# Nanobody variants against a DUF6984 protein

The target is a DUF6984 domain-containing protein from Paraburkholderia.

Target sequence: MDRELTDCEKSFIREVAARLDPEDGARLTHDLANAHAEPMLDDGSLILFHIDGYQRPQERGQHTYPYEGTLKDADGAVVDVLLLADPADRLFQLEFLRWGDGPLKKPDWTTLKIVHISDRGKF

Starting nanobody, numbered sequentially along the chain: EVQLVESGGGLVQPGGSLRLSCAASGFTFSNYFMSWVRQAPGKGLEWIGRIENDGNARYNPSLKSLVTISRDNSKNTLYLQMNSLRAEDTATYYCARAQDGFTIRVGLFDIWGQGTTVTVSS

The two are predicted to dock like this:
Amino acid sequence: MDRELTDCEKSFIREVAARLDPEDGARLTHDLANAHAEPMLDDGSLILFHIDGYQRPQERGQHTYPYEGTLKDADGAVVDVLLLADPADRLFQLEFLRWGDGPLKKPDWTTLKIVHISDRGKF
Amino acid sequence: EVQLVESGGGLVQPGGSLRLSCAASGFTFSNYFMSWVRQAPGKGLEWIGRIENDGNARYNPSLKSLVTISRDNSKNTLYLQMNSLRAEDTATYYCARAQDGFTIRVGLFDIWGQGTTVTVSS
Repeated sequence: MDRELTDCEKSFIREVAARLDPEDGARLTHDLANAHAEPMLDDGSLILFHIDGYQRPQERGQHTYPYEGTLKDADGAVVDVLLLADPADRLFQLEFLRWGDGPLKKPDWTTLKIVHISDRGKF
Repeated sequence: EVQLVESGGGLVQPGGSLRLSCAASGFTFSNYFMSWVRQAPGKGLEWIGRIENDGNARYNPSLKSLVTISRDNSKNTLYLQMNSLRAEDTATYYCARAQDGFTIRVGLFDIWGQGTTVTVSS
């Protein structure tokens, strides 16, 4: 069953939108205003957004927005917070990538940092 | 039939480097995120990293700058470059196909290779 986005989810998505080029940011802001959330996994690590009046293309080709979050889970594990778009560049999913064993516990949003993808911890 | 076949494992001295390959067949390789996973003797599975369709990769931060994942979609091949190897990197290394994209939990990979063993020992 769909739910409203939490304040933390909305704030994160607004922060991403503010960092994008104006056209891309406006589209994400519009999508956010019309979105509802459907949790896809029991631990809350994958959330599918539904946008009022929008039918997604069936083709694969989802991709990340160029800004992502990092935060700590309840046990201190590093979690990457990824915002994804569908092939038509519309708000699609929020994914929590936990780098520790086991399922996502409880993200500590007070530890959130937003980085450009070129600055994340890849080599 | 859908297959993933790892190769390139073997014995390597500490401080050495090794490149593993994963040959994919039976599916449209360029449509899938791919992962490398390892299992040290007596330990659980450890996710090394994930590479997206376009070559954008992300890594388990505990592996720091030890590894590089790449892919060649024209050859249906996934690669793992490992540098500055240590005894603790001794493991069986698997490539895996992600079911429907964006999960880090190894139980959500639908196709696995047989694995290739890397032994780091003097």

All structures and effects on binding here are computed, so treat them as plausible estimates rather than measurements.

## The CDR loops and the target's charged residues

What happens when the starting nanobody takes Asn56Tyr in CDR2 and Gln99Glu in CDR3?

Prediction: The pair is computed to be favorable and becomes the running best. Asn56 only grazes target Arg120, whereas tyrosine lies against both Arg120 and Ile117. Gln99 has no stable partner, but glutamate forms a salt bridge with target Arg60. Binder Glu52 and Asp54 also pair with Arg120. Added packing and charge matching may both contribute.

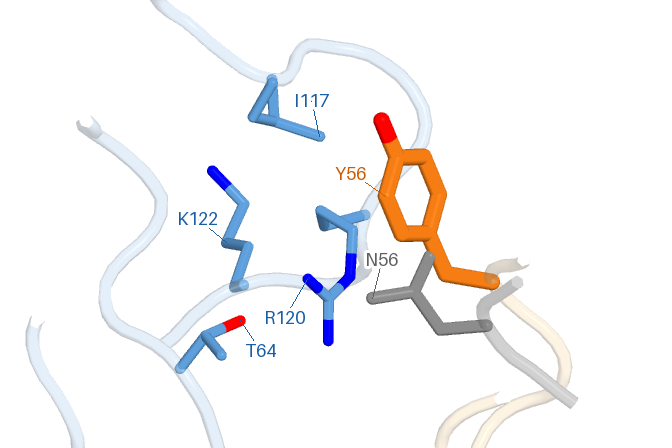
Asn56Tyr near target Ile117 and Arg120, with the old side chain gray, the new one orange and target residues blue. In every panel, a dashed line is a polar contact in that particular model; some don't hold up in repeat predictions, and the text doesn't count them.

How does the running best respond to Tyr32Ser in CDR1 and Arg58Gly in CDR2?

Prediction: Predicted binding is greatly reduced. Beforehand, Tyr32 rests on target Arg60, while Arg58 pairs with target Glu68 and leans on Leu82 and Trp99. The variant cannot be placed reliably, so we can only infer that the small replacements forfeit these contacts.

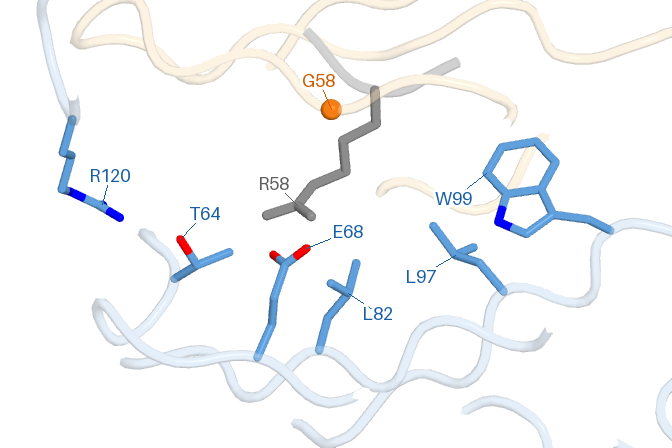
Arg58Gly near target Glu68, Leu82 and Trp99.

What about Asp100Leu and Arg105His, both in CDR3?

Prediction: Predicted affinity is lower. Position 100 makes only marginal contact either way. Arg105, however, forms a salt bridge with target Asp43 and touches Pro103, while the shorter, mostly neutral histidine scarcely reaches Asp43. That loss may matter, as may the broken link between binder Asp54 and target Arg120.

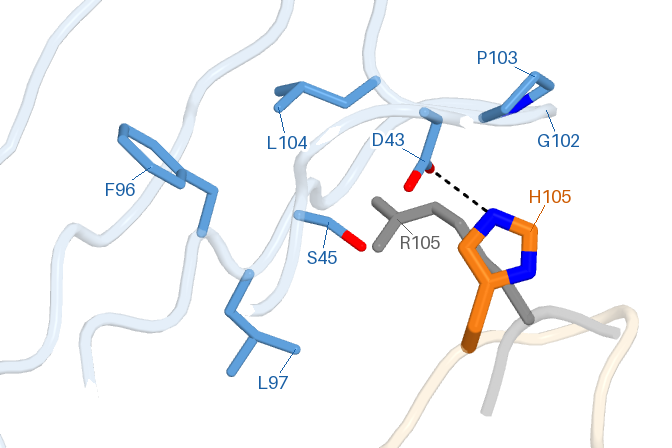
Arg105His near target Asp43 and Pro103.

Where do Tyr56Asn and Asp100Asn take the binder?

Prediction: This variant is computed to be unfavorable. Asn100 gains hydrogen bonds to target Arg60 and Gln62, and Asn56 bonds to target Arg120. But the tyrosine's packing disappears, along with the salt bridges from binder Glu52 and Asp54 to Arg120. The new bonds apparently fail to compensate.

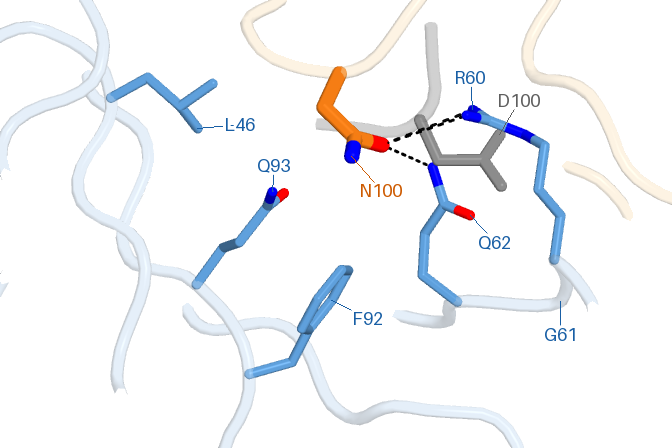
Asp100Asn near target Arg60, Gln62 and Gln93.

## Around target Gln62 and Glu95

What follows from Asp100Gly together with Ile104Arg in CDR3?

Prediction: Predicted binding is improved, and both substitutions carry forward. Gly100 hydrogen-bonds through its backbone to target Gln62, which aspartate only brushes. Arg104 bonds to the backbone of target Arg98, where isoleucine has no lasting contact. The binder repositions, and its Thr28 and Asn31 engage target Glu59 and Gln62, respectively. Glycine's flexibility, arginine's reach or both may permit this fit.

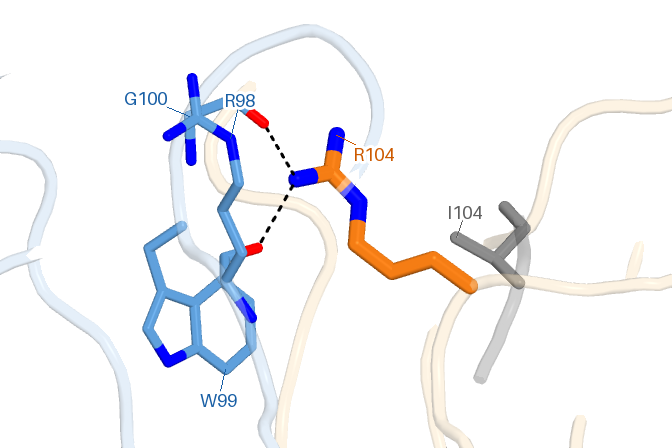
Ile104Arg near target Arg98 and Trp99.

How do Arg50Lys in CDR2 and Glu99Tyr in CDR3 fare?

Prediction: They lower predicted affinity. Lysine keeps the salt bridge to target Glu95, while Tyr99 exchanges contact with target Arg60 for a backbone hydrogen bond to Gln62. Binder Glu52 also ends up near target Glu68. Repulsion there, or the removal of an acid beside Arg60, could be responsible.

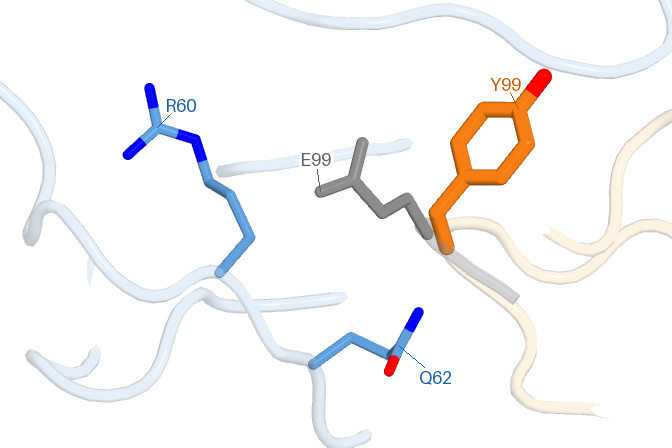
Glu99Tyr near target Arg60 and Gln62.

What if CDR1 takes Thr28Ala and Phe33Leu?

Prediction: The computed effect is unfavorable. Alanine still touches target Glu59 but lacks threonine's hydrogen bonds to it. Leucine keeps phenylalanine's contacts with target Gln62, yet misses His63 and Leu84. Both the hydroxyl and the broad ring seem useful, though their effects cannot be separated here.

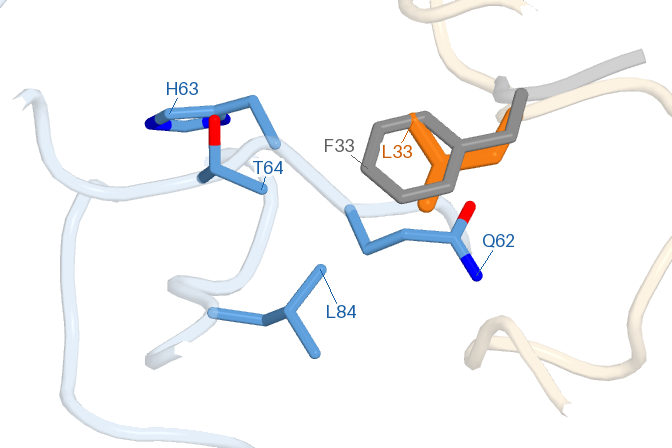
Phe33Leu near target Gln62, His63 and Leu84.

What would you expect from Phe27Ala in CDR1 with Arg58Ser in CDR2?

Prediction: Predicted affinity is far lower, and no dependable bound arrangement emerges. In the running best, Phe27 merely skims target Glu59, whereas Arg58 pairs with target Glu68 and Asp80 and lies against Leu82 and Trp99. Losing arginine is the likelier cause, although Phe27 may support its own loop.

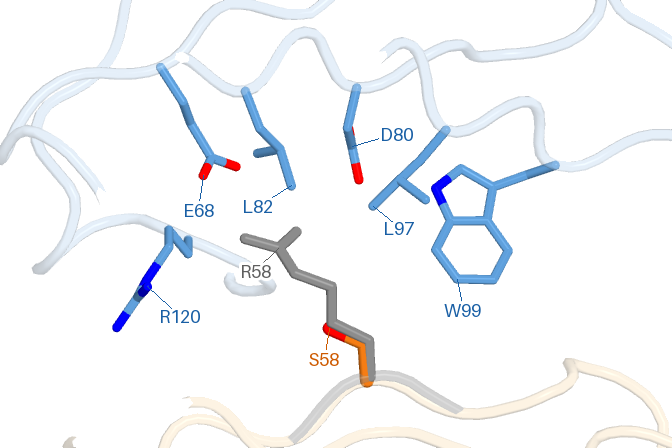
Arg58Ser near target Glu68, Asp80 and Leu82, with the variant overlaid on the earlier design's pose.

What do Glu52Asp in CDR2 and Phe102Ala in CDR3 do?

Prediction: Predicted affinity is higher, making this the running best. The shorter acid preserves the salt bridge to target Arg120. Position 102 loses its backbone hydrogen bond to target Glu95, but binder Thr103 gains a bond to that residue, and binder Arg105 bonds to target Ser45. Removing the ring perhaps lets CDR3 settle, though either substitution could supply the gain.

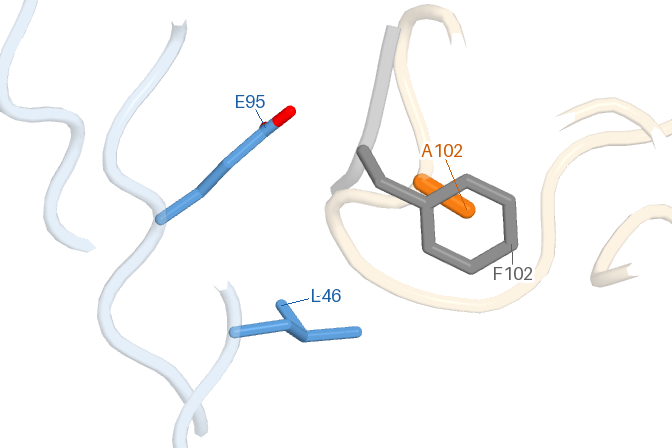
Phe102Ala near target Leu46 and Glu95.

## Around target Trp99, Arg120 and Gln93

How does the binder take Tyr56Asn combined with Arg104Ile?

Prediction: Predicted binding is sharply reduced. Asparagine hardly touches target Arg120, against which tyrosine rests, and binder Asp54 loses its salt bridge there. Arg104 now spans target Leu97 and Trp99, but isoleucine retains only Trp99. Binder Thr103 also loses contacts with target Glu95 and Leu97, suggesting that both loops loosen.

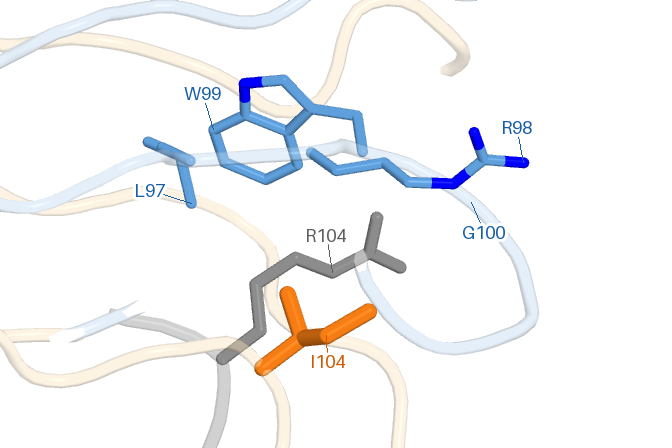
Arg104Ile near target Leu97 and Trp99.

What comes of Asn31Ser in CDR1 and Gly101Lys in CDR3?

Prediction: Together they are computed to be strongly unfavorable. Position 31 loses its backbone pairing with target Gln62. Lys101 lies against target Leu46, giving up glycine's backbone bond to Gln93. The binder shifts, and its Thr28 and Tyr32 lose hydrogen bonds too. A long side chain at 101 may be hard to accommodate.

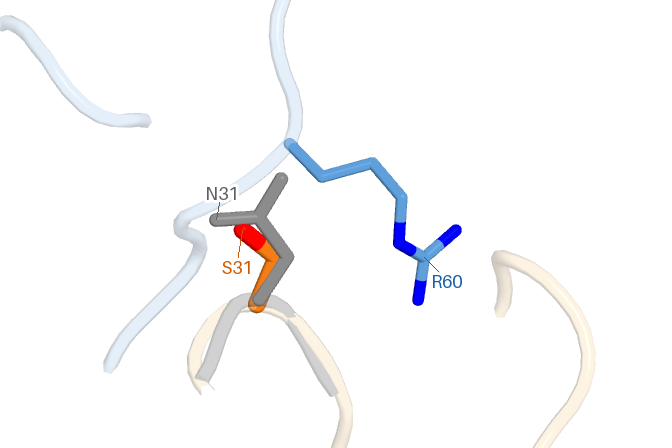
Asn31Ser near target Arg60, with the old binder overlaid on the new pose.

And if CDR3 carries Gly100Phe and Arg104Trp?

Prediction: Predicted binding is reduced. Phenylalanine reaches target Met40, Leu46, Leu48 and Gln93, but glycine's backbone bond to Gln62 is gone. Tryptophan contacts target Arg98 and Gly100 in place of Leu97 and Trp99, and binder Thr103 and Arg105 lose hydrogen bonds. The added hydrophobic contact seems insufficient to repay these losses.

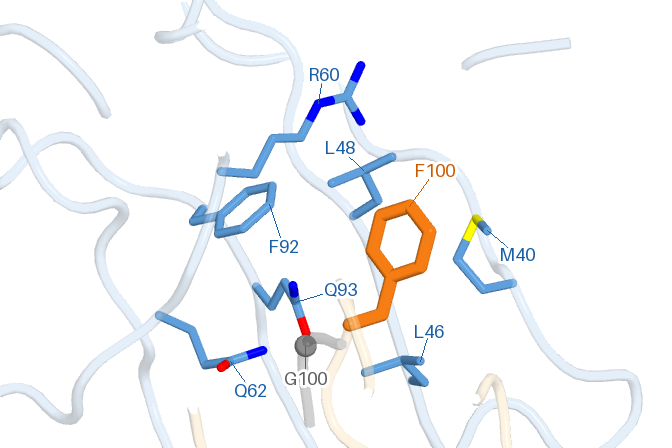
Gly100Phe near target Met40, Leu46, Leu48 and Gln93.

What is the effect of Asp54Glu in CDR2 alongside Arg104Ile?

Prediction: The variant has much lower predicted affinity. Despite keeping the charge, Glu54 loses the salt bridge to target Arg120, which suggests that length matters. Isoleucine again covers only part of arginine's footprint, this time target Leu97, and binder Trp47 parts from target Trp99.

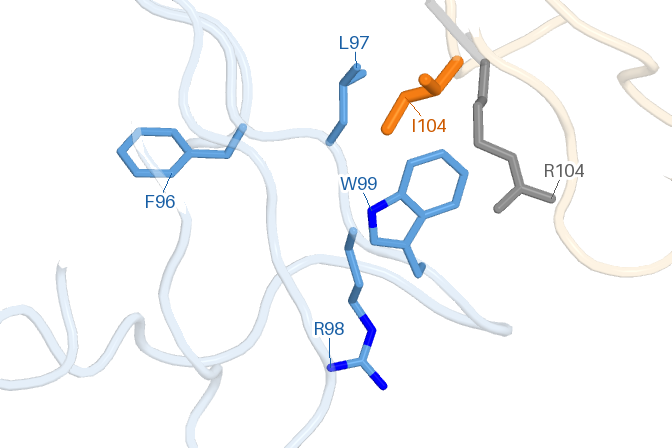
Arg104Ile near target Leu97, Arg98 and Trp99.

How do Gly100Leu and Leu108Glu play out in CDR3?

Prediction: The computed effect is highly unfavorable. Leu100 touches target Arg60 and Phe92 but, like phenylalanine, lacks the backbone bond to Gln62. Leu108 sits against target Leu41, whereas glutamate finds no steady partner, plausibly because a charge suits that nonpolar spot poorly.

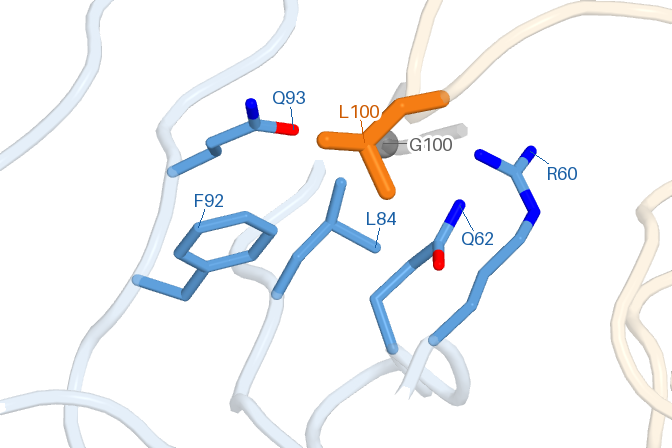
Gly100Leu near target Arg60, Gln62 and Phe92.

What happens with Thr28Val in CDR1 and Arg58Asn in CDR2?

Prediction: Predicted binding is greatly reduced. Valine resembles threonine in shape but lacks the hydroxyl to bond with target Glu59. Asn58 hydrogen-bonds to target Glu68 and Asp80, yet cannot replace the salt bridge and loses Trp99. The binder also moves, breaking CDR1 bonds to target Arg60 and Gln62. Polarity alone may be too little at 58.

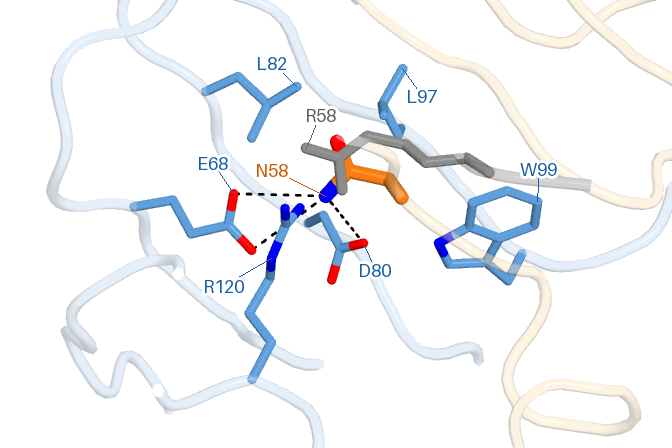
Arg58Asn near target Glu68, Asp80 and Trp99.

## The whole interface

The best design overall carries Glu52Asp, Asn56Tyr, Gln99Glu, Asp100Gly, Phe102Ala and Ile104Arg. Its predicted affinity is far higher than the starting nanobody's, and its interface is modelled with confidence.

Its sequence: EVQLVESGGGLVQPGGSLRLSCAASGFTFSNYFMSWVRQAPGKGLEWIGRIDNDGYARYNPSLKSLVTISRDNSKNTLYLQMNSLRAEDTATYYCARAEGGATRRVGLFDIWGQGTTVTVSS

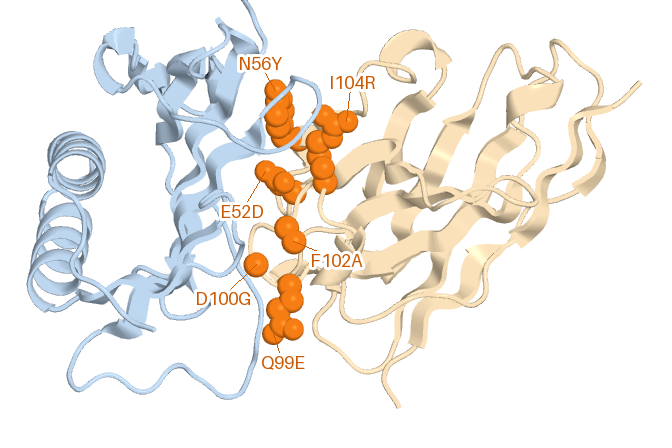
The final complex, with the target pale blue, the binder pale orange and side chains that differ from the start as orange spheres.

What does this target want from a binder? Because the substitutions come in pairs, each position's role is an inference. The predictions favor matched charges: binder Arg50, Arg58 and Arg105 facing target Glu95, Glu68 and Asp43, respectively, binder Glu99 facing target Arg60, and short acids at 52 and 54 facing target Arg120.

For packing, they favor binder Phe33 against target His63 and Leu84, binder Tyr56 against target Arg120, a long arginine at 104 across target Leu97 and Trp99, and nonpolar Leu108 against target Leu41. They also favor preserving the hydrogen bonds of binder Thr28 and Thr103 and the backbone bonds of Asn31, Gly100 and Gly101, while alanine suffices at 102.

The predictions argue against bulky side chains at binder positions 100 and 101, isoleucine at 104 and an acid at 108. Most consistently, they favor keeping Arg58, since every variant without it has much lower predicted affinity.